Researcher: The target is the preprotein translocase subunit SecD from Novipirellula.

Target sequence: MKCMIPLALTVVLLAGCEPGTTAIPGPVPPGVIIEIYAVAAVEGLGTKAAVDPTTKATINLVGPPVVQTSDIATVAKSMIEIETVGGVEPAESVPALEIVLNPAGTKKMLAATTSPNSSTLAVLVDGQVVSVPQIFSPINGSFRVTGDHRDPSFLNAISAVTGQP

Starting binder: GLKKEMRAYMKKLKKEVKAEAKAALGKKADPKKAQEIFDKYMNKFKKFYDKQMKKYGLDGSDPENQKFVDEMYVMLMVEIKKEFKKNA

Predicted complex (target, then binder):
């Protein structure tokens, strides 16, 4: 809410107002499947193996998913800022997926993320692992999925989920 | 303030992870070592994040504050994947 929107000189309007934009939230498109699993440190009964796309390490998804498409009220594309390698220039704006859970999904996600032993989730779109975030705090109702903004697979997943061409 | 301190610390960690990833993964991308680096630096950042939330009396679960966590995750992902790309 501290974004400046004056219509004065164009030079004044270039400072920091475009990063952090969020598209209009909407439902997950028909036919798109989103699943979020807890990740276990070791293989066990009821786990299935997958690969973390970042580290290429095998991860163990604990079935059943913590939340799935029917637990999601809305999704939206947003842009978040990351600091560029080159020093003092403006932060690079990269896409993320904003997810708002319905009440049932919120209850399930909060229960899954409040445990001190369950700190890692895997986010799947149409059966493909797109992100394996570490959870710093319990998730209450909404969260953001990030990924490699230079990876076409991640960008395609955001497009598929948000229904944006 | 908080934003400046968080960004300065992320910049410090970026330099460290870039060097460590190059040394550990530069000749052969080892998924186990990559995961160890990822976990190490996320844990270092988590400790600092929790300290800063307490210092400023802020809620660590607030989505606005979580933007710093998102930035750290994206930065680590990019730096680790650079070494895997070189070895592909």
């Amino acid at each position: 809410m501290k974004c400046m929107i004056p219509l004065a000189l164009t030079v004044v309007l270039l400072a920091g107002c475009e990063p952090g934009t969020t598209a209009i939230p909407g439902p997950v498109p028909p036919g798109v499947i989103i699943e979020i699993y807890a990740v276990a440190a070791v293989e066990g009964l009821g786990t299935k193996a997958a690969v973390d796309p970042t580290t290429k390490a095998t991860i163990n998804l604990v079935g059943p998913p913590v939340v799935q498409t029917s637990d999601i009220a809305t999704v939206a594309k947003s842009m978040i800022e990351i600091e560029t390698v080159g020093g003092v220039e403006p932060a690079e704006s990269v896409p993320a997926l904003e997810i708002v859970l319905n009440p049932a999904g919120t209850k399930k996600m909060l229960a899954a993320t409040t445990s001190p032993n369950s700190s890692t989730l895997a986010v799947l779109v149409d059966g493909q692992v797109v992100s394996v975030p570490q959870i710093f705090s319990p998730i209450n109702g909404s969260f953001r999925v990030t990924g490699d903004h230079r990876d076409p697979s991640f960008l395609n997943a955001i497009s598929a989920v948000t229904g944006q061409p | 303030g908080l934003k400046k301190e968080m960004r300065a610390y992320m910049k410090k960690l970026k330099k460290e992870v870039k060097a460590e990833a190059k040394a550990a993964l530069g000749k052969k991308a080892d998924p186990k070592k990559a995961q160890e680096i990822f976990d190490k630096y996320m844990n270092k950042f988590k400790k600092f994040y929790d300290k800063q939330m307490k210092k400023y009396g802020l809620d660590g679960s607030d989505p606005e504050n979580q933007k710093f966590v998102d930035e750290m995750y994206v930065m680590l992902m990019v730096e680790i994947k650079k070494e895997f790309k070189k070895n592909a």

Modeller: The structures and binding effects all come from a prediction model, so they are plausible estimates rather than measurements.

Researcher: What do K46R and E71F do? The binder's Lys46, in helix 2, rests against target Phe136, and its Glu71, in helix 3, against target Ile82.

Modeller: Predicted binding is essentially unchanged, so the starting binder remains the current lead. Both contacts persist, while Arg46 adds a hydrogen bond to the target's Ile135 backbone and Phe71 reaches target Glu83. Losses elsewhere on helix 3 may offset these gains.

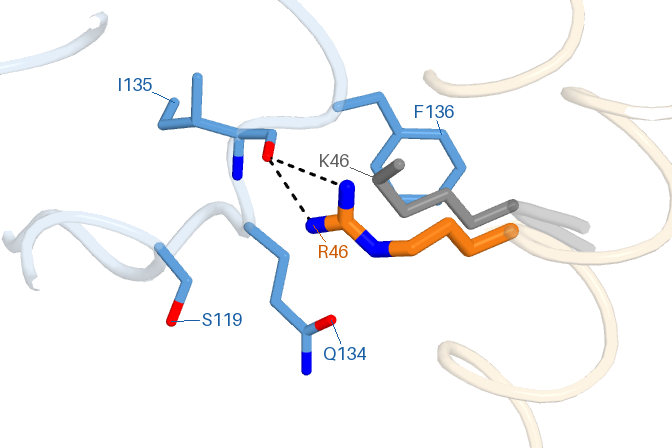
K46R is shown with the old side chain gray, the new one orange, and target residues, including Ile135 and Phe136, blue. These views use one predicted model apiece and draw its polar contacts as dashes; the text goes by what most predictions agree on, which may be fewer bonds.

Researcher: And Q35Y with Y49I, in helix 2? Gln35 hydrogen-bonds to target Thr55 and touches Ala57, while Tyr49 lies against target Phe136.

Modeller: This mutant is far less likely to bind, by the model, and has no reliable placement on the target. Losing either the glutamine's hydrogen bond or the aromatic packing could be responsible.

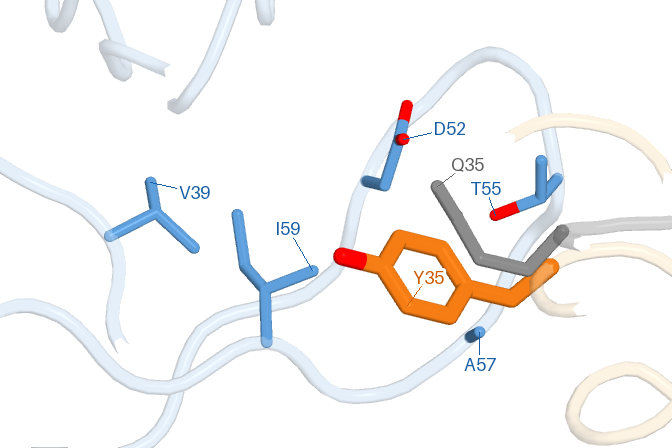
Q35Y is shown with target Asp52, Thr55 and Ala57.

Researcher: What about K11L with V69M? Lys11, in helix 1, grazes target Gly87, and Val69, in helix 3, meets target Phe136.

Modeller: The modelled interaction gets weaker. Leu11 reaches target Val85 and Gly86, and Met69 still meets Phe136, but binder Phe45 loses that ring. The longer methionine may disturb the packing there.

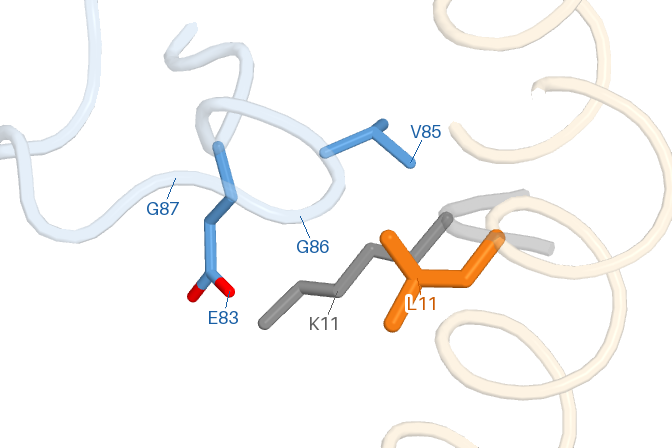
K11L is shown with target Val85, Gly86 and Gly87.

Researcher: How do F45W and V74W fare? Phe45, in helix 2, contacts target Phe136, and Val74, in helix 3, contacts target Ile82 and Thr146.

Modeller: The calculation disfavors them. Trp45 keeps Phe136, while Trp74 keeps Ile82 and trades Thr146 for target Val94 and His149. Contacts with target Val85, Val132 and Arg144 are lost elsewhere, suggesting that the added bulk shifts the binder.

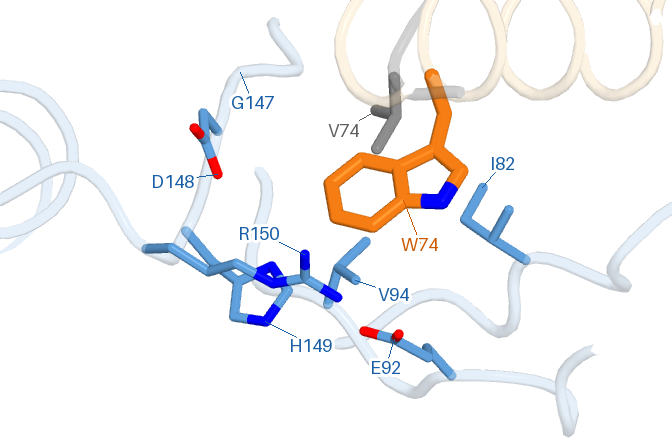
V74W is shown with target Ile82, Val94 and His149.

Researcher: What does P31N do? Pro31, in helix 2, sits against target Lys56 and Ala57.

Modeller: The mutant is predicted to bind much more weakly, and the model cannot settle on a bound arrangement. Proline's compact, rigid ring may supply a fit and a local backbone shape that asparagine cannot.

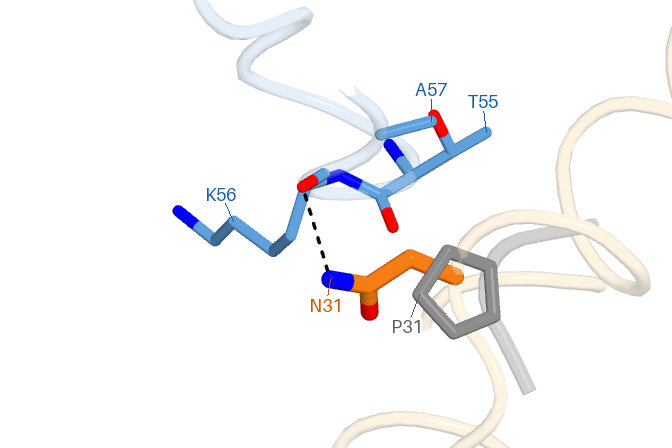
P31N is shown with target Thr55, Lys56 and Ala57.

Researcher: And Y73Q, in helix 3? Tyr73 hydrogen-bonds to target Ser131 and the Val132 backbone, and touches Val132, Pro133 and Thr146.

Modeller: It is predicted to bind more tightly and becomes the current lead. Gln73 keeps Pro133 and hydrogen-bonds to the backbone of target Gln134, a residue that binder Phe38 and Asp39 now also engage. The slimmer side chain probably lets the binder settle against this loop.

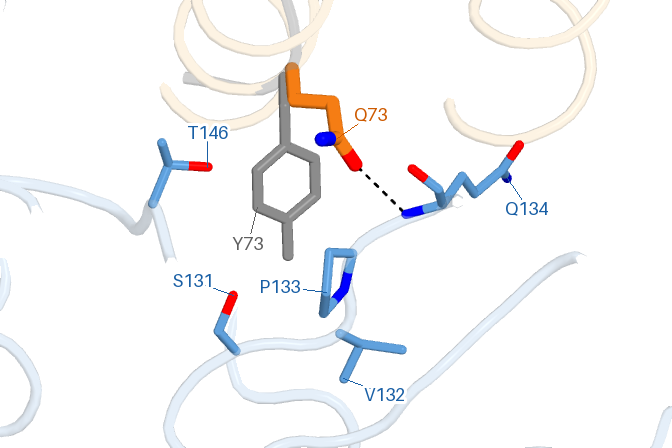
Y73Q is shown with target Ser131, Val132, Pro133 and Gln134.

Researcher: What about K81R with F84Q, in helix 3? Lys81 touches target Thr54 and forms salt bridges with Asp148 and Asp151. Phe84 leans on target Thr55 and Lys56.

Modeller: The modelled interaction gets stronger, and both substitutions join Y73Q in the current lead. Arg81 keeps the salt bridges, Gln84 hydrogen-bonds to the Thr55 backbone, and binder Val78 and Ile80 gain contacts. Arginine's broad charged group may suit the paired aspartates, though either substitution could carry the benefit.

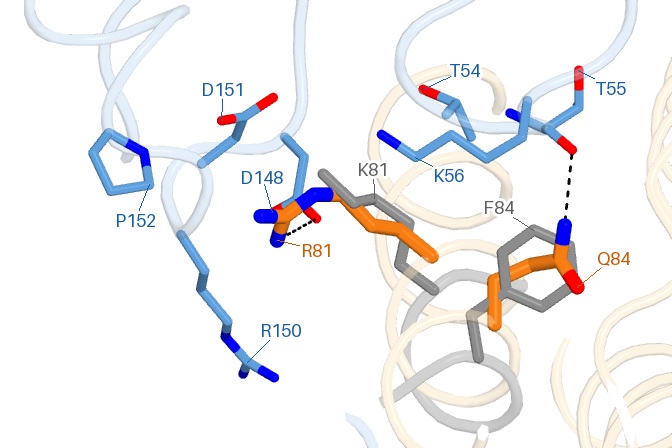
K81R and F84Q are shown with target Thr55, Asp148 and Asp151.

Researcher: How does Q73E compare? Binder Gln73 lies against target Pro133 and Gln134, bonding to the latter's backbone.

Modeller: This mutant is less likely to bind, by the model, so glutamine stays. Glu73 retains Pro133 and a backbone hydrogen bond but loses the packing against Gln134. Partly burying a charge without a positive partner is probably costly.

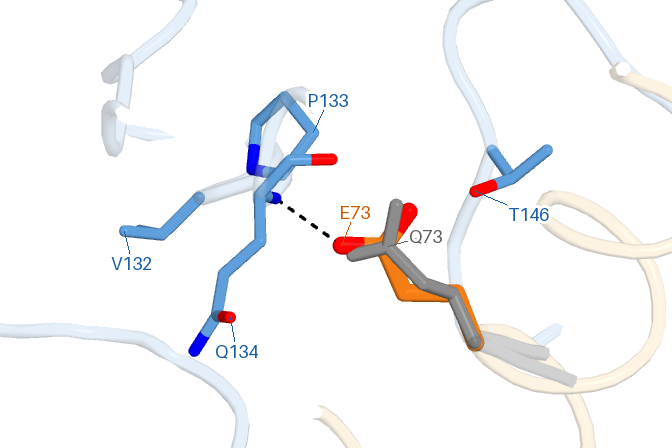
Q73E is shown with target Pro133 and Gln134.

Researcher: And K67D? Lys67, in helix 3, lies alongside Arg144 on a target strand.

Modeller: The calculation shows no clear preference, and the current lead stands. Asp67 forms a salt bridge with Arg144, but binder Pro63 loses its backbone hydrogen bond to that arginine, and binder Lys14 leaves target Thr84. These changes may cancel.

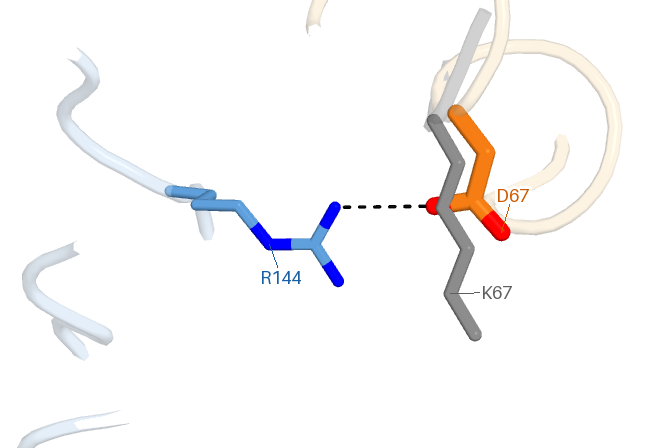
K67D is shown with target Arg144.

Researcher: What do Q66T and K67S do in helix 3? Gln66 only brushes target Phe136, Ser137 and Arg144, while Lys67 rests on Arg144.

Modeller: Predicted binding stays about level, and neither is kept. Thr66 has no lasting contact, Ser67 hardly reaches Arg144, and the Pro63 hydrogen bond goes again. The original side chains apparently contribute little.

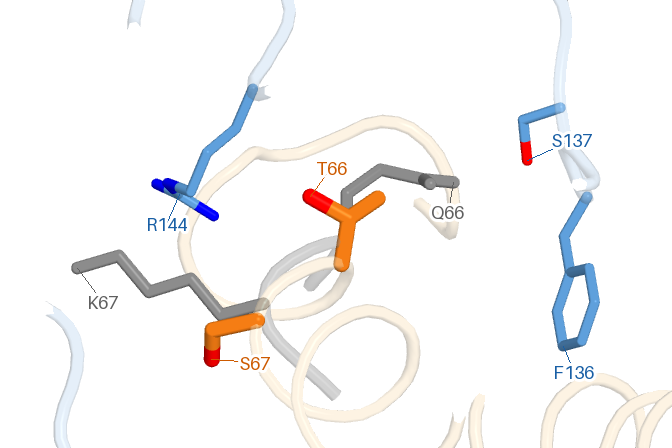
Q66T and K67S are shown with target Phe136, Ser137 and Arg144.

Researcher: What about K67D with M75F? Lys67 touches target Arg144, while Met75, also in helix 3, has no consistent target partner.

Modeller: The pair is favored by the calculation and enters the current lead. Asp67 again bridges to Arg144, and Phe75 reaches target Val85. Since K67D alone is neutral, the gain probably comes from the ring covering that hydrophobic valine, though it may need Asp67 alongside.

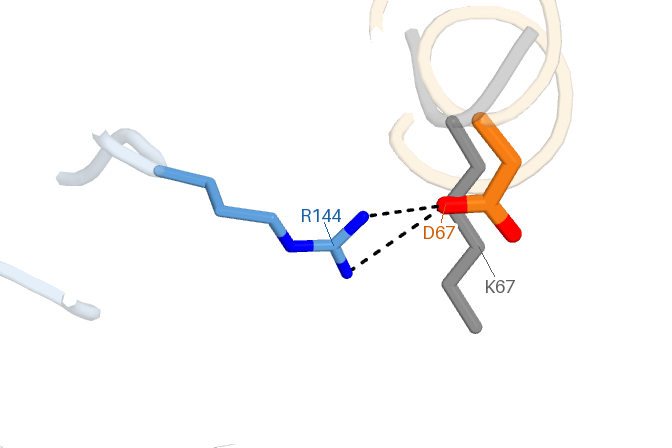
K67D is shown with target Arg144.

Researcher: And K46Y with D70Q? Binder Lys46 now touches target Ser118 and Phe136. Asp70, in helix 3, forms a salt bridge with target Arg144 and meets Thr146.

Modeller: The mutant is predicted to bind more weakly. Tyr46 keeps only Phe136, and Gln70 replaces the salt bridge with a hydrogen bond. Binder Phe45 and Tyr49 leave Phe136, and binder Gly60 loses its backbone bond to target Ser137. Both the missing charge and the loosened packing could matter.

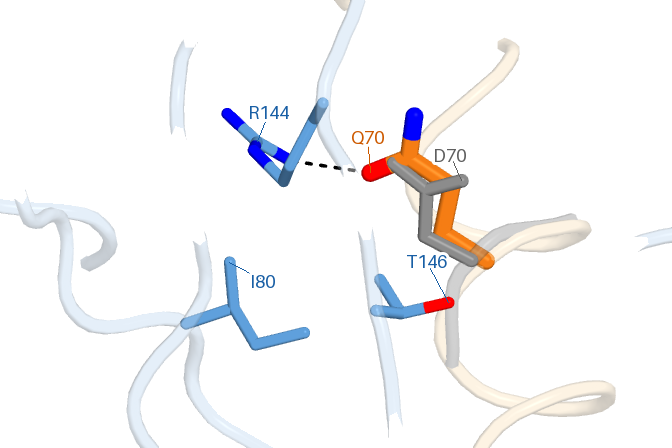
D70Q is shown with target Arg144 and Thr146.

Researcher: How do P31W and E71V fare? Binder Pro31 meets target Lys56 and Ala57. Binder Glu71 touches target Ile82 and bonds to the Glu83 backbone, close to that residue's negative charge.

Modeller: The modelled interaction weakens. Trp31 and Val71 keep the packing partners, but the backbone bond disappears, as does a salt bridge from binder Arg7 to Glu83. Those losses, or the loss of proline's rigidity, may outweigh any relief from charge repulsion.

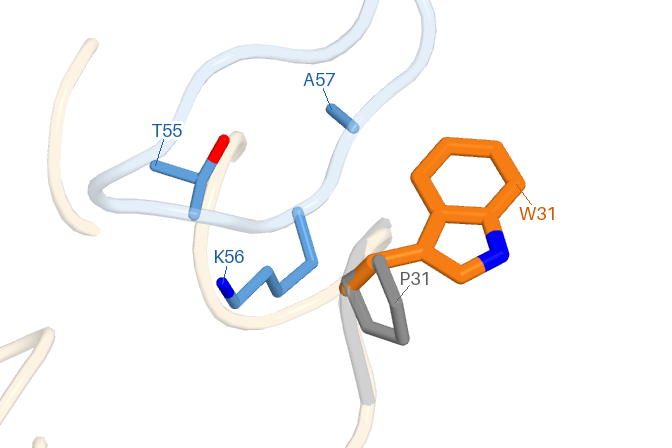
P31W is shown with target Lys56 and Ala57.

Researcher: What does A34I do? Ala34, in helix 2, sits against target Thr55.

Modeller: It is disfavored by the calculation. Ile34 still meets Thr55, and binder Phe38 now does too, so the contacts do not explain the result. A branched side chain may fit this helical site less comfortably.

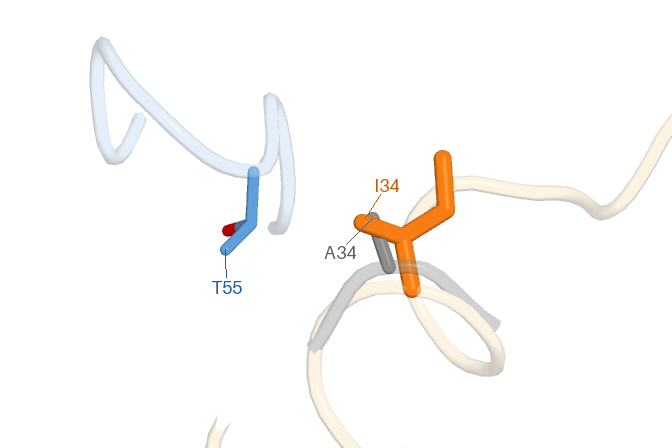
A34I is shown with target Thr55.

Researcher: And K11A with F45Y? Binder Lys11 has no stable target contact in the current lead, and Phe45 rests on target Phe136.

Modeller: The mutant is about as likely to bind, by the model, and is not carried forward. Ala11 stays clear of the target, Tyr45 keeps Phe136, and binder Met77 gains target Thr146. A similarly sized ring seems to do the same job.

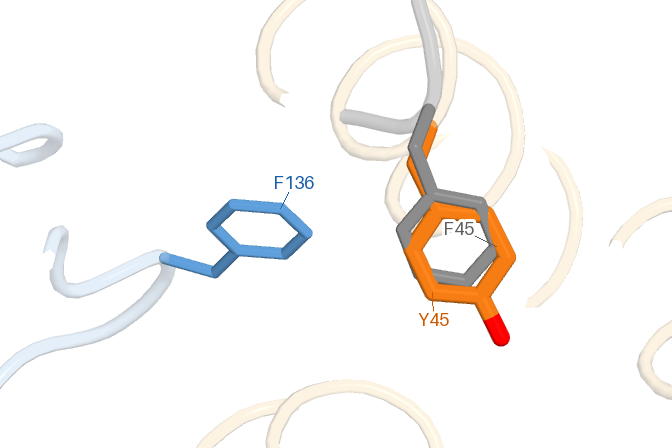
F45Y is shown with target Phe136.

Researcher: What about F38K with M72F? Phe38, in helix 2, touches target Gln134, and Met72, in helix 3, makes no persistent target contact.

Modeller: The modelled interaction holds steady, so the current lead stays. Lys38 forms a salt bridge with target Asp52, touches Thr55 and bonds to the Val132 backbone, while Phe72 finds no target partner. Stripping water from lysine, and losing binder Asp39's hydrogen bond to Gln134, may offset the gains.

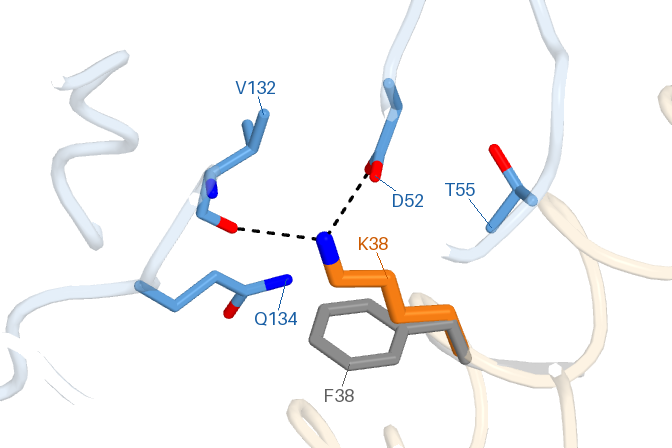
F38K is shown with target Asp52, Thr55, Val132 and Gln134.

Researcher: How does Y49W compare? Tyr49, in helix 2, lies against target Phe136.

Modeller: Predicted binding hardly moves, and tyrosine stays. Trp49 keeps Phe136, while a hydrogen bond from binder Ser61 to the target's Pro138 backbone replaces the one between Gly60 and Ser137. It looks like an even exchange.

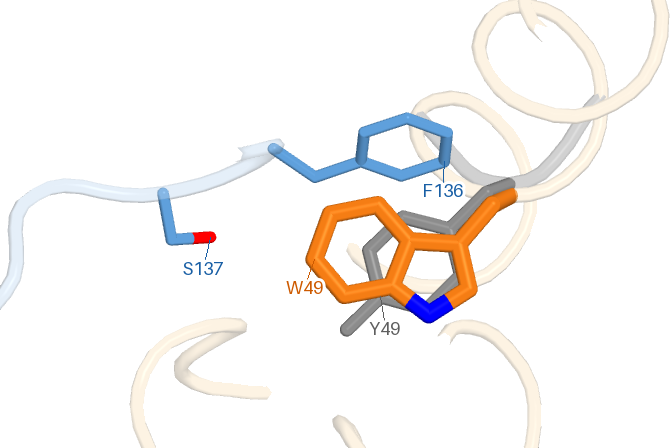
Y49W is shown with target Phe136 and Ser137.

Researcher: Which design comes out best overall?

Modeller: The current lead, carrying K67D, Y73Q, M75F, K81R and F84Q, is predicted to bind far more tightly than the starting binder, and its interface is modelled with confidence.

Its sequence is: GLKKEMRAYMKKLKKEVKAEAKAALGKKADPKKAQEIFDKYMNKFKKFYDKQMKKYGLDGSDPENQDFVDEMQVFLMVEIRKEQKKNA

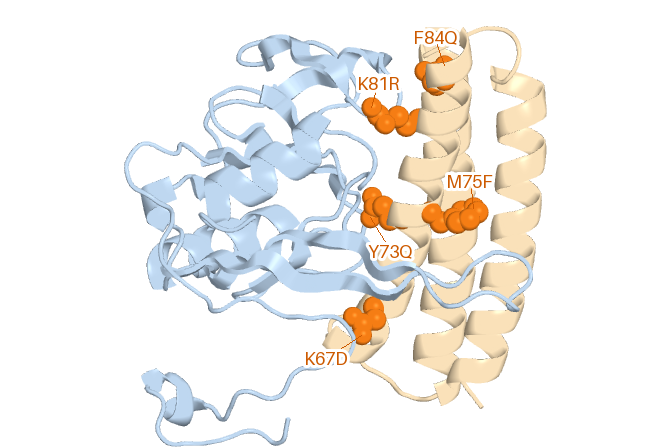
The whole final complex is shown with the target pale blue, the binder pale orange, and side chains that differ from the start as orange spheres.

Researcher: What does this target want from a binder?

Modeller: The predictions favor a snug, largely hydrophobic cradle for target Phe136, built from binder Met42, Phe45, Lys46, Tyr49 and Val69. Tyrosine at 45 and tryptophan at 49 are tolerated, but mutants that pull Phe45 off the ring are disfavored. Binder Val74 and Phe75 cover another nonpolar patch, target Ile82 and Val85.

They also favor neutral glutamine at binder position 73, bonding to the target backbone, over tyrosine or glutamate. Arg81, facing target Asp148 and Asp151, is favored together with Gln84. Acidic side chains face target Arg144, where binder Asp70 may matter more than the tolerant position 67, although its replacement is seen only in a pair.

Against target Thr55 to Ala57, the model prefers the binder's compact Pro31 and Ala34, and possibly the hydrogen bond from Gln35. It argues against extra bulk there and against paired tryptophans at 45 and 74. A new contact, even a salt bridge, often brings no predicted gain when others are lost with it.